Student: A target arginine lies against a binder phenylalanine while pairing with a binder aspartate. What are these proteins?

Tutor: The target is an HTH cro/C1-type domain-containing protein, and its partner is a minibinder. All structures and binding effects here are computed, not measured.

Student: The target sequence is: MTMSQTLTAGDPERARVMTMAVMRAAEKLGLSGKDLATILGVSEPTVSRMRKNEFRLEEGSKAFELGALFVRLFRSLDAITGGDSKVAHAWLRNENRALGGRPLDQIKTITGLTHGLAYLDSRRAPL

The starting binder is: MSIKKAFRVLYELMEKLQGFDEQDWIFLIELVLEDEFDEEDRERIKEGIVKILRSDDPREAYDEIESELDDN

Structure prediction before any mutation:
């Protein structure tokens, strides 16, 4: 059940906010432009344009949906690591048997991204 | 941007973003607004968004909060 009929597609402020969230999450996790491009399913030049505020993730696109999942993953990881960016950075780059590899490599596919999000969410169960 | 406009943009995003719980929204607000608003204003925005998320009638809650922002 959706109320989306009252909103116009392509509102620049909604896209700007999501793009900013994705770019800031990637920065805090130390992702290269190449890593982020692969996670979002966009080109590296597109990521460069996102960084310069010259491209925005539009709602309804696959990249917007992947970006939303990525932000949720960052939030879950931040919660488990207590906000320690060094711990989060290391977690992404160390072998994780439950995920079948390095988390950074695993989240470059949609299946791995959703699996990683579910994994992190299960480990930060509500108190 | 103004606190009222920020609140409207976030509310509109709520209709586009599925799967975000309260903590995801609180985190998003800090992530994107920390450089544009002081702590007091960010807390006001968070309180408003959480009130909407908990409401049985999200549109009514949004309209009430928007009206309160006009009065301040």
């Amino acid at each position: 059940m959706t109320m989306s009929q009252t909103l116009t597609a392509g509102d620049p402020e909604r896209a700007r906010v999501m793009t900013m969230a994705v770019m800031r999450a990637a920065e805090k996790l130390g992702l290269s432009g190449k890593d982020l491009a692969t996670i979002l399913g966009v080109s590296e030049p597109t990521v460069s344009r996102m960084r310069k505020n010259e491209f925005r993730l539009e709602e309804g696109s696959k990249a917007f949906e992947l970006g939303a999942l990525f932000v949720r993953l960052f939030r879950s990881l931040d919660a488990i690591t207590g906000g320690d960016s060094k711990v989060a950075h290391a977690w992404l780059r160390n072998e994780n048997r439950a995920l079948g590899g390095r988390p950074l490599d695993q989240i470059k596919t949609i299946t791995g991204l959703t699996h990683g999000l579910a994994y992190l969410d299960s480990r930060r169960a509500p108190l | 941007m103004s606190i009222k406009k920020a609140f409207r943009v976030l509310y509109e995003l709520m209709e586009k973003l599925q799967g975000f719980d309260e903590q995801d929204w609180i985190f998003l607000i800090e992530l994107v607004l920390e450089d544009e608003f002081d702590e007091e204003d960010r807390e006001r925005i968070k309180e408003g968004i959480v009130k909407i998320l908990r409401s049985d009638d999200p549109r009514e809650a949004y309209d009430e909060i928007e009206s309160e922002l006009d009065d301040n």

Swapped residues are the binder's, and those they touch are the target's. Round one puts phenylalanine in place of Leu13, proline in place of Phe20 and leucine in place of Glu36. Leu13 touches Arg14 and Val17; Phe20 touches Ala68, Val71 and Arg72; Glu36 pairs with Arg16. Favourable or unfavourable?

Tutor: Strongly unfavourable, as predicted. No reliable pose emerges; losing both an aromatic ring and a salt bridge may contribute.

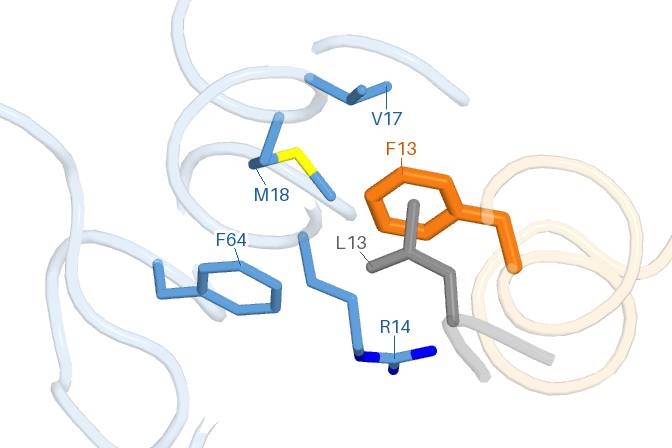
Phenylalanine in place of Leu13 near Arg14 and Val17, with the old side chain gray, the new orange and target residues blue. In every panel, a dashed line is a polar contact in that particular model; the text follows the consensus of the predictions, so the two can differ.

Student: Next come glutamine in place of Met1, histidine in place of Val9 and arginine in place of Gln23. Val9 rests on Glu13 and Arg14; the others only graze the target. Where does this land against the running best?

Tutor: On par, by prediction, so the start stays. His9 keeps both contacts, suggesting some tolerance there. Binder Arg23 leans on Arg75 despite their like charges.

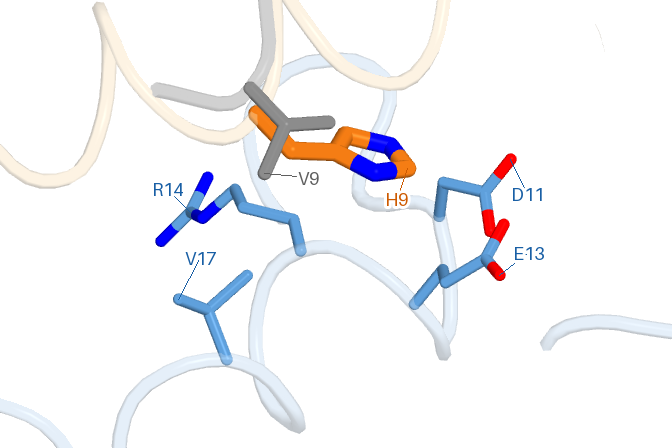
Histidine in place of Val9, near Glu13 and Arg14.

Student: Evaluate leucine in place of Met1, glutamine in place of Val9 and histidine in place of Leu28, which brushes Ala21 and Val71.

Tutor: A much worse predicted binder, with no dependable pose. Histidine may be too polar for that greasy spot.

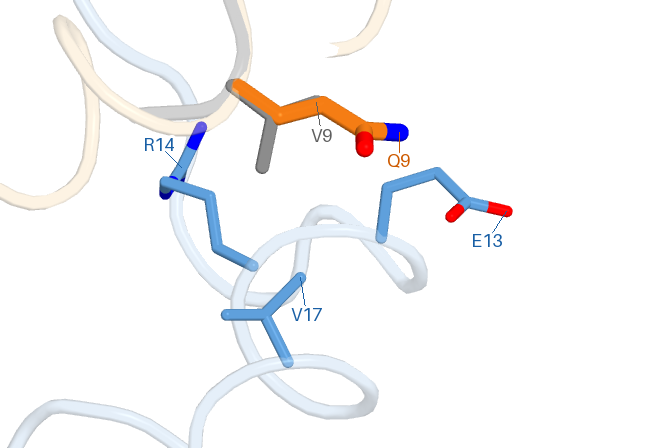
Glutamine in place of Val9, overlaid on the earlier pose near Glu13 and Arg14.

Student: Would tryptophan in place of Val9, with tyrosine in place of both Gly19 and Phe20, disrupt binding? Gly19's backbone hydrogen-bonds to Arg72.

Tutor: Yes, predicted binding weakens. Trp9 keeps valine's contacts and Tyr19 meets Leu69 and Arg72. Tyr20 hydrogen-bonds to Ala68's backbone but leaves Val71, perhaps a poor trade.

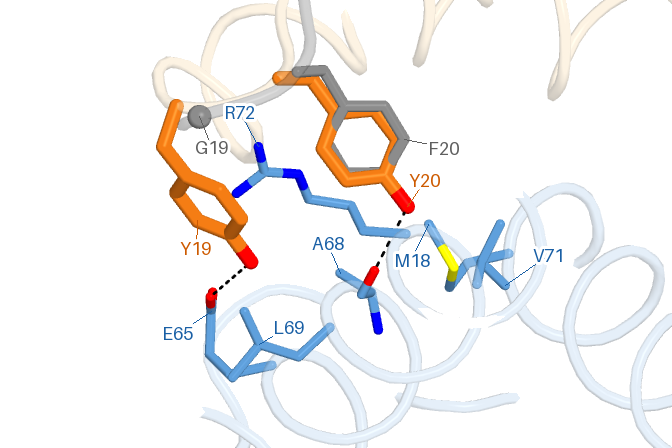
Tyrosines in place of Gly19 and Phe20, near Ala68, Leu69 and Arg72.

Student: Is tyrosine in place of Glu12, with alanine in place of Leu28, favourable? Glu12 pairs with Arg14, close to Asp11.

Tutor: It is predicted to be very unfavourable, leaving the pose uncertain. The lost charge pair or lost leucine bulk could be responsible.

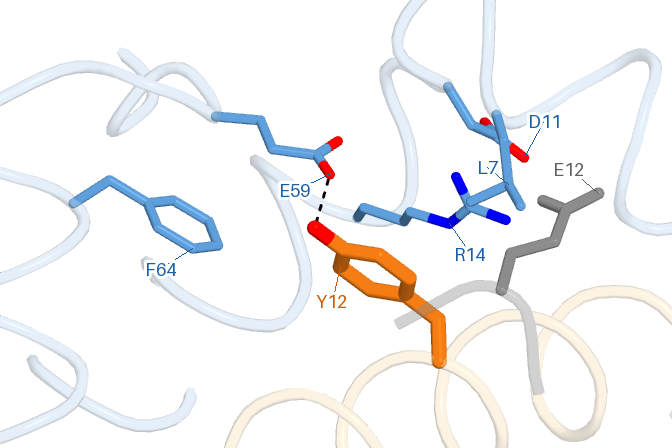
Tyrosine in place of Glu12, near Asp11 and Arg14.

Student: Where does the design land with isoleucine in place of Leu10, tryptophan in place of Phe20 and alanine in place of Ser67? Only Phe20 has steady contacts.

Tutor: Above the running best in the predictions, so all three carry forward. Trp20 keeps Ala68, Val71 and Arg72 and adds Met18, while Ile10 grazes Val17. The larger ring plausibly fills the patch better, though no swap is isolated.

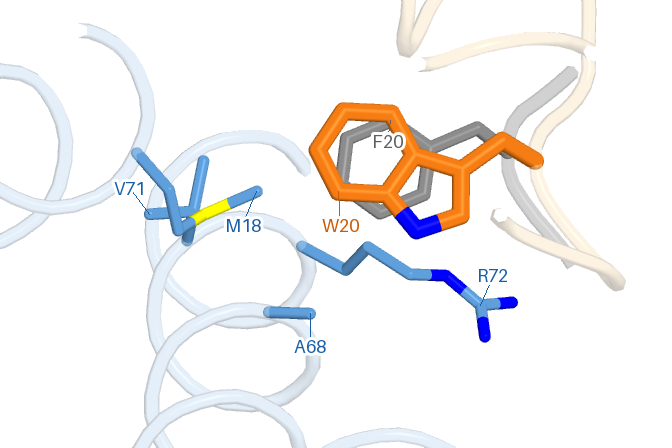
Tryptophan in place of Phe20, among Met18, Ala68, Val71 and Arg72.

Student: Evaluate methionine in place of both Leu31 and Arg59, plus lysine in place of Val32. Leu31 touches Ala21, Arg24, Lys28 and Phe74; Val32 touches Val17, Met20 and Ala21; Arg59 has no lasting contact.

Tutor: A far worse binder is expected, and no convincing pose forms. Lysine probably suits valine's hydrophobic seat badly.

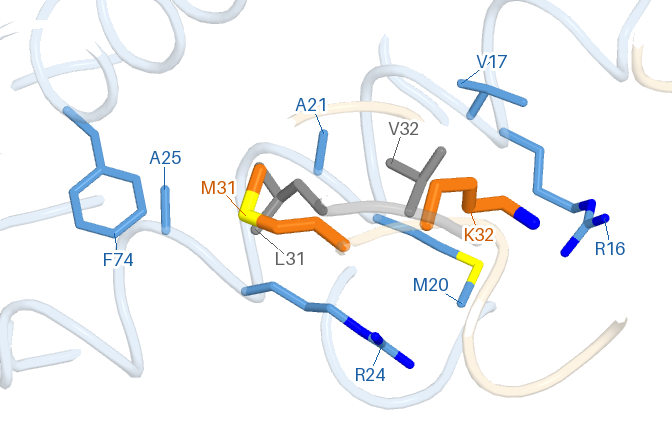
Methionine in place of Leu31 and lysine in place of Val32, near Val17, Ala21 and Arg24.

Student: Would alanine in place of Gly19 and valine in place of Glu34 disrupt binding? Gly19 bonds to Arg72; Glu34 skims Arg24 and Lys28.

Tutor: No, they enhance predicted binding, and both join the running best. Ala19 merely brushes Arg72 and Val34 brushes Arg24, while binder Lys5 gains a salt bridge to Asp11. These contacts hardly explain the gain.

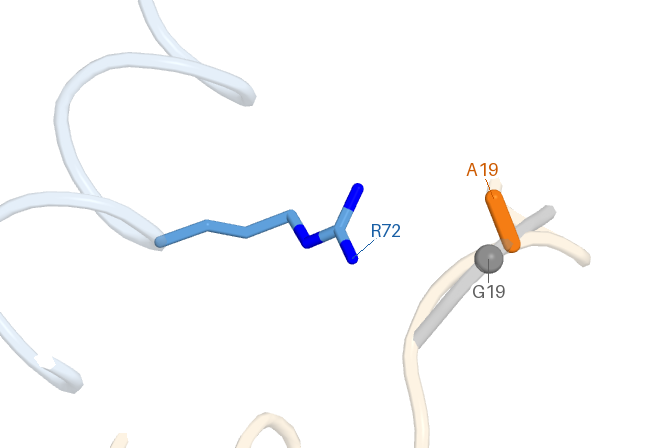
Alanine in place of Gly19, beside Arg72.

Student: Take alanine in place of both Met1 and Leu13, with tyrosine in place of Phe27, which lies on Phe74, Arg75 and Asp78. Favourable or not?

Tutor: Heavily unfavourable in the prediction, without a trustworthy pose. Alanine may leave a gap over Val17.

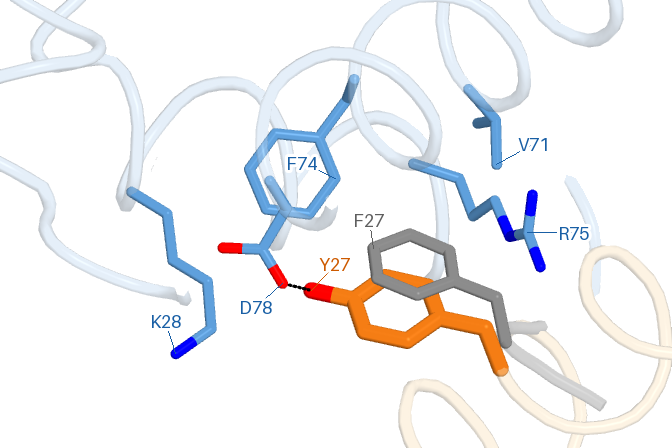
Tyrosine in place of Phe27, near Phe74, Arg75 and Asp78.

Student: Where do aspartate in place of Leu13 and methionine in place of Leu31 land? Both leucines sit against the same target helix.

Tutor: Far below the running best, as computed, with no settled pose. Burying a charge against Val17 is probably costly, though methionine may contribute.

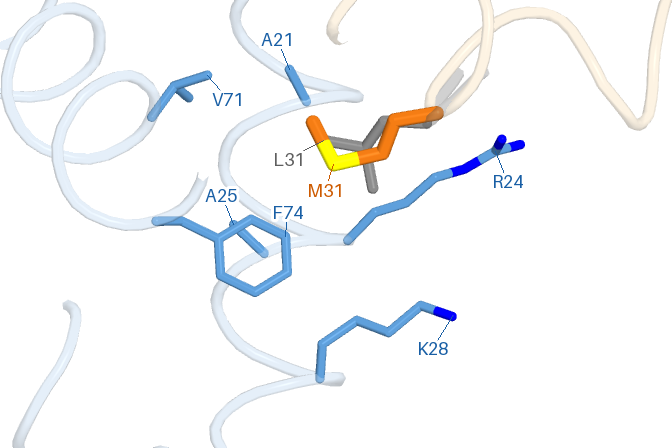
Methionine in place of Leu31, near Ala21, Arg24 and Lys28.

Student: Evaluate histidine in place of Val9, which now also touches Val17, valine in place of Phe27 and proline in place of Leu31.

Tutor: A much poorer predicted binder, lacking a reliable pose. Histidine was tolerated earlier, so suspicion falls more on proline, which distorts helices.

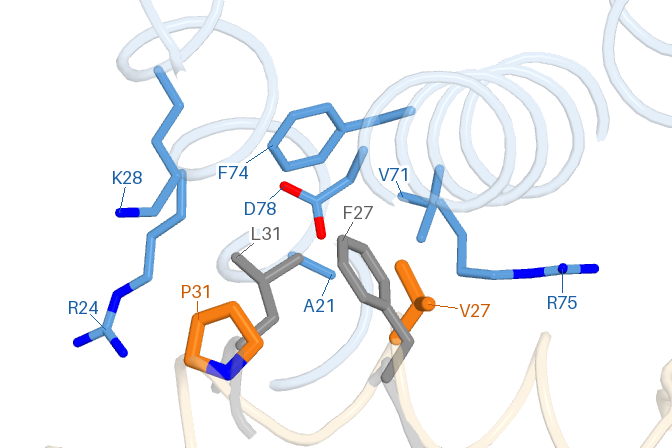
Proline in place of Leu31 and valine in place of Phe27, overlaid on the earlier pose near Arg24 and Phe74.

Student: Would phenylalanine in place of both Leu13 and Leu17, with isoleucine in place of Ala19, disrupt binding? Leu17 rests on Ala68, and Ala19 grazes Arg72.

Tutor: Yes, predicted binding suffers badly. Phe13 reaches Met18 while binder Trp20 loses it, so the extra bulk may crowd the tryptophan.

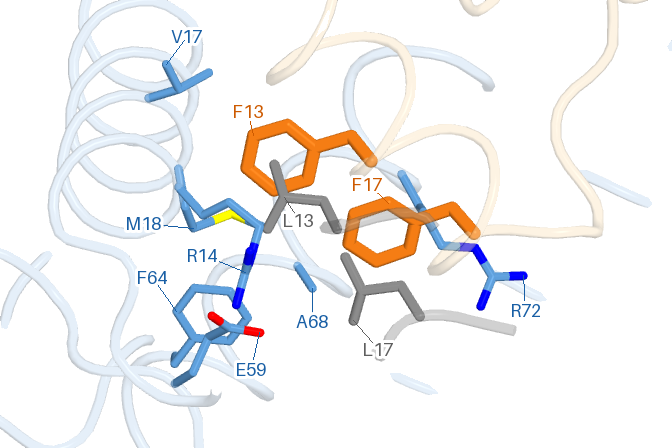
Phenylalanines in place of Leu13 and Leu17, near Val17, Met18 and Ala68.

Student: Are valine in place of Arg8 and proline in place of Leu28 favourable? Arg8 skims Thr8; Leu28 skims Val17 and Ala21.

Tutor: Markedly unfavourable, by prediction. Neither new residue holds a contact, and binder Trp20 loses Met18, Ala68 and Val71. Proline may bend the binder's second helix and shift the preceding loop.

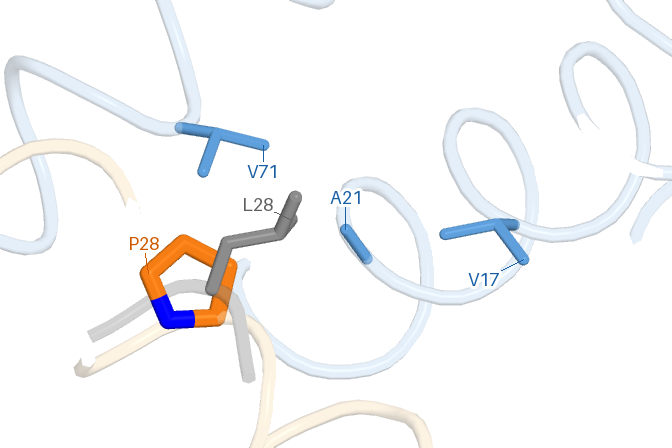
Proline in place of Leu28, near Val17, Ala21 and Val71.

Student: Where do glutamine in place of Phe27, lysine in place of Leu28 and alanine in place of Leu31 land? Together the originals span Val17 to Phe74.

Tutor: Far below, the predictions say, with no clear pose. This probably strips too much hydrophobic surface from one helix face.

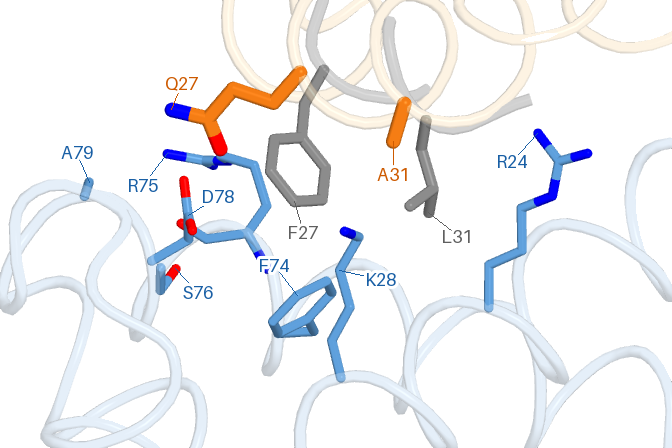
Alanine in place of Leu31 and glutamine in place of Phe27, overlaid on the earlier pose near Arg24 and Phe74.

Student: Evaluate lysine in place of Arg8 and threonine in place of Phe27, the ring against Phe74, Arg75 and Asp78.

Tutor: Equivalent in predicted binding, so the running best stands. Thr27 keeps Phe74 and Arg75, and binder Leu28 settles onto Val17 and Ala21, perhaps compensating. The ring appears dispensable.

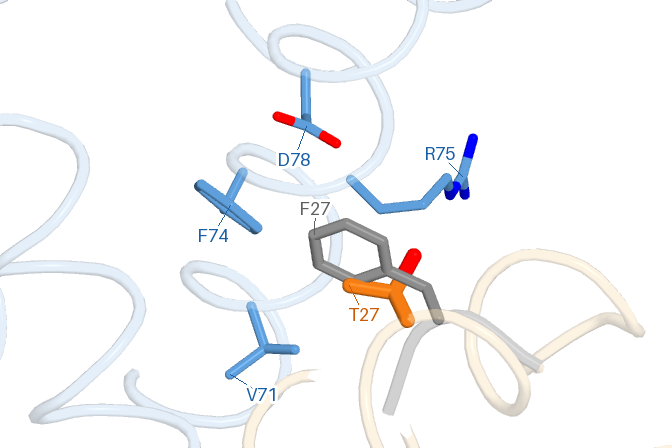
Threonine in place of Phe27, near Phe74 and Arg75.

Student: Would glutamate in place of both Asp24 and Phe27 disrupt binding? Asp24 pairs with Arg72 and Arg75.

Tutor: Yes, severely, as modelled. Glu24 keeps only the Arg72 salt bridge. Glu27 leaves Phe74 and sits near Asp78, where repulsion is likely.

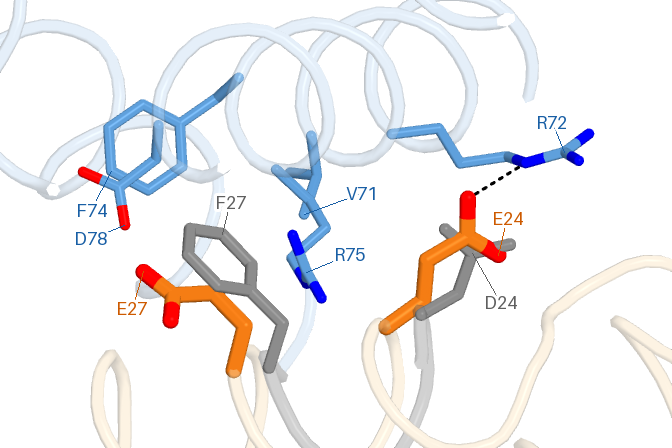
Glutamates in place of Asp24 and Phe27, near Arg72, Arg75 and Asp78.

Student: Consider arginine in place of Glu12, isoleucine in place of Trp20 and tryptophan in place of Asp35. The acids pair with Arg14 and Arg24; Trp20 covers the Met18 patch. Favourable or unfavourable?

Tutor: The prediction is sharply unfavourable, with no credible pose. Two salt bridges and the large ring go together, so any could matter.

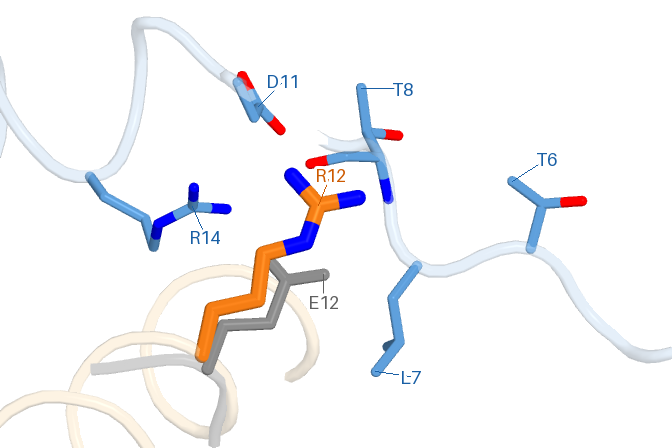
Arginine in place of Glu12, overlaid on the earlier pose near Asp11 and Arg14.

Student: Which design is best overall?

Tutor: The round eight design, carrying Ile10, Ala19, Trp20, Val34 and Ala67. It is predicted to bind far better than the start, with a confidently modelled interface: MSIKKAFRVIYELMEKLQAWDEQDWIFLIELVLVDEFDEEDRERIKEGIVKILRSDDPREAYDEIEAELDDN

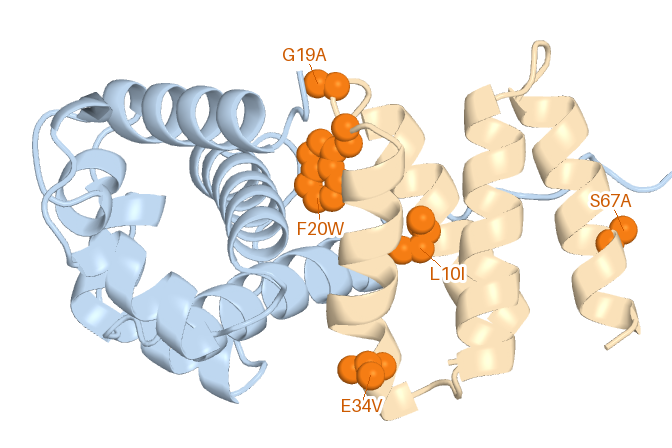
The final complex, target pale blue and binder pale orange, with changed side chains as orange spheres.

Student: What does this target want?

Tutor: The predictions favour tryptophan at binder position 20, against target Met18, Ala68, Val71 and Arg72. They favour aliphatic binder residues Leu13, Leu28, Leu31 and Val32 along the target helix bearing Val17 and Ala21. Binder acids meet target arginines: Glu12 with Arg14, Asp24 with Arg72 and Arg75, and Asp35 with Arg24. Binder position 27 accepts phenylalanine or threonine against target Phe74, and position 19 seems best kept small.

Because swaps came in groups, individual blame is tentative. Still, the predictions argue against proline in the binder's second helix, charges in the hydrophobic patch, resizing binder Leu13, and an acid facing target Asp78.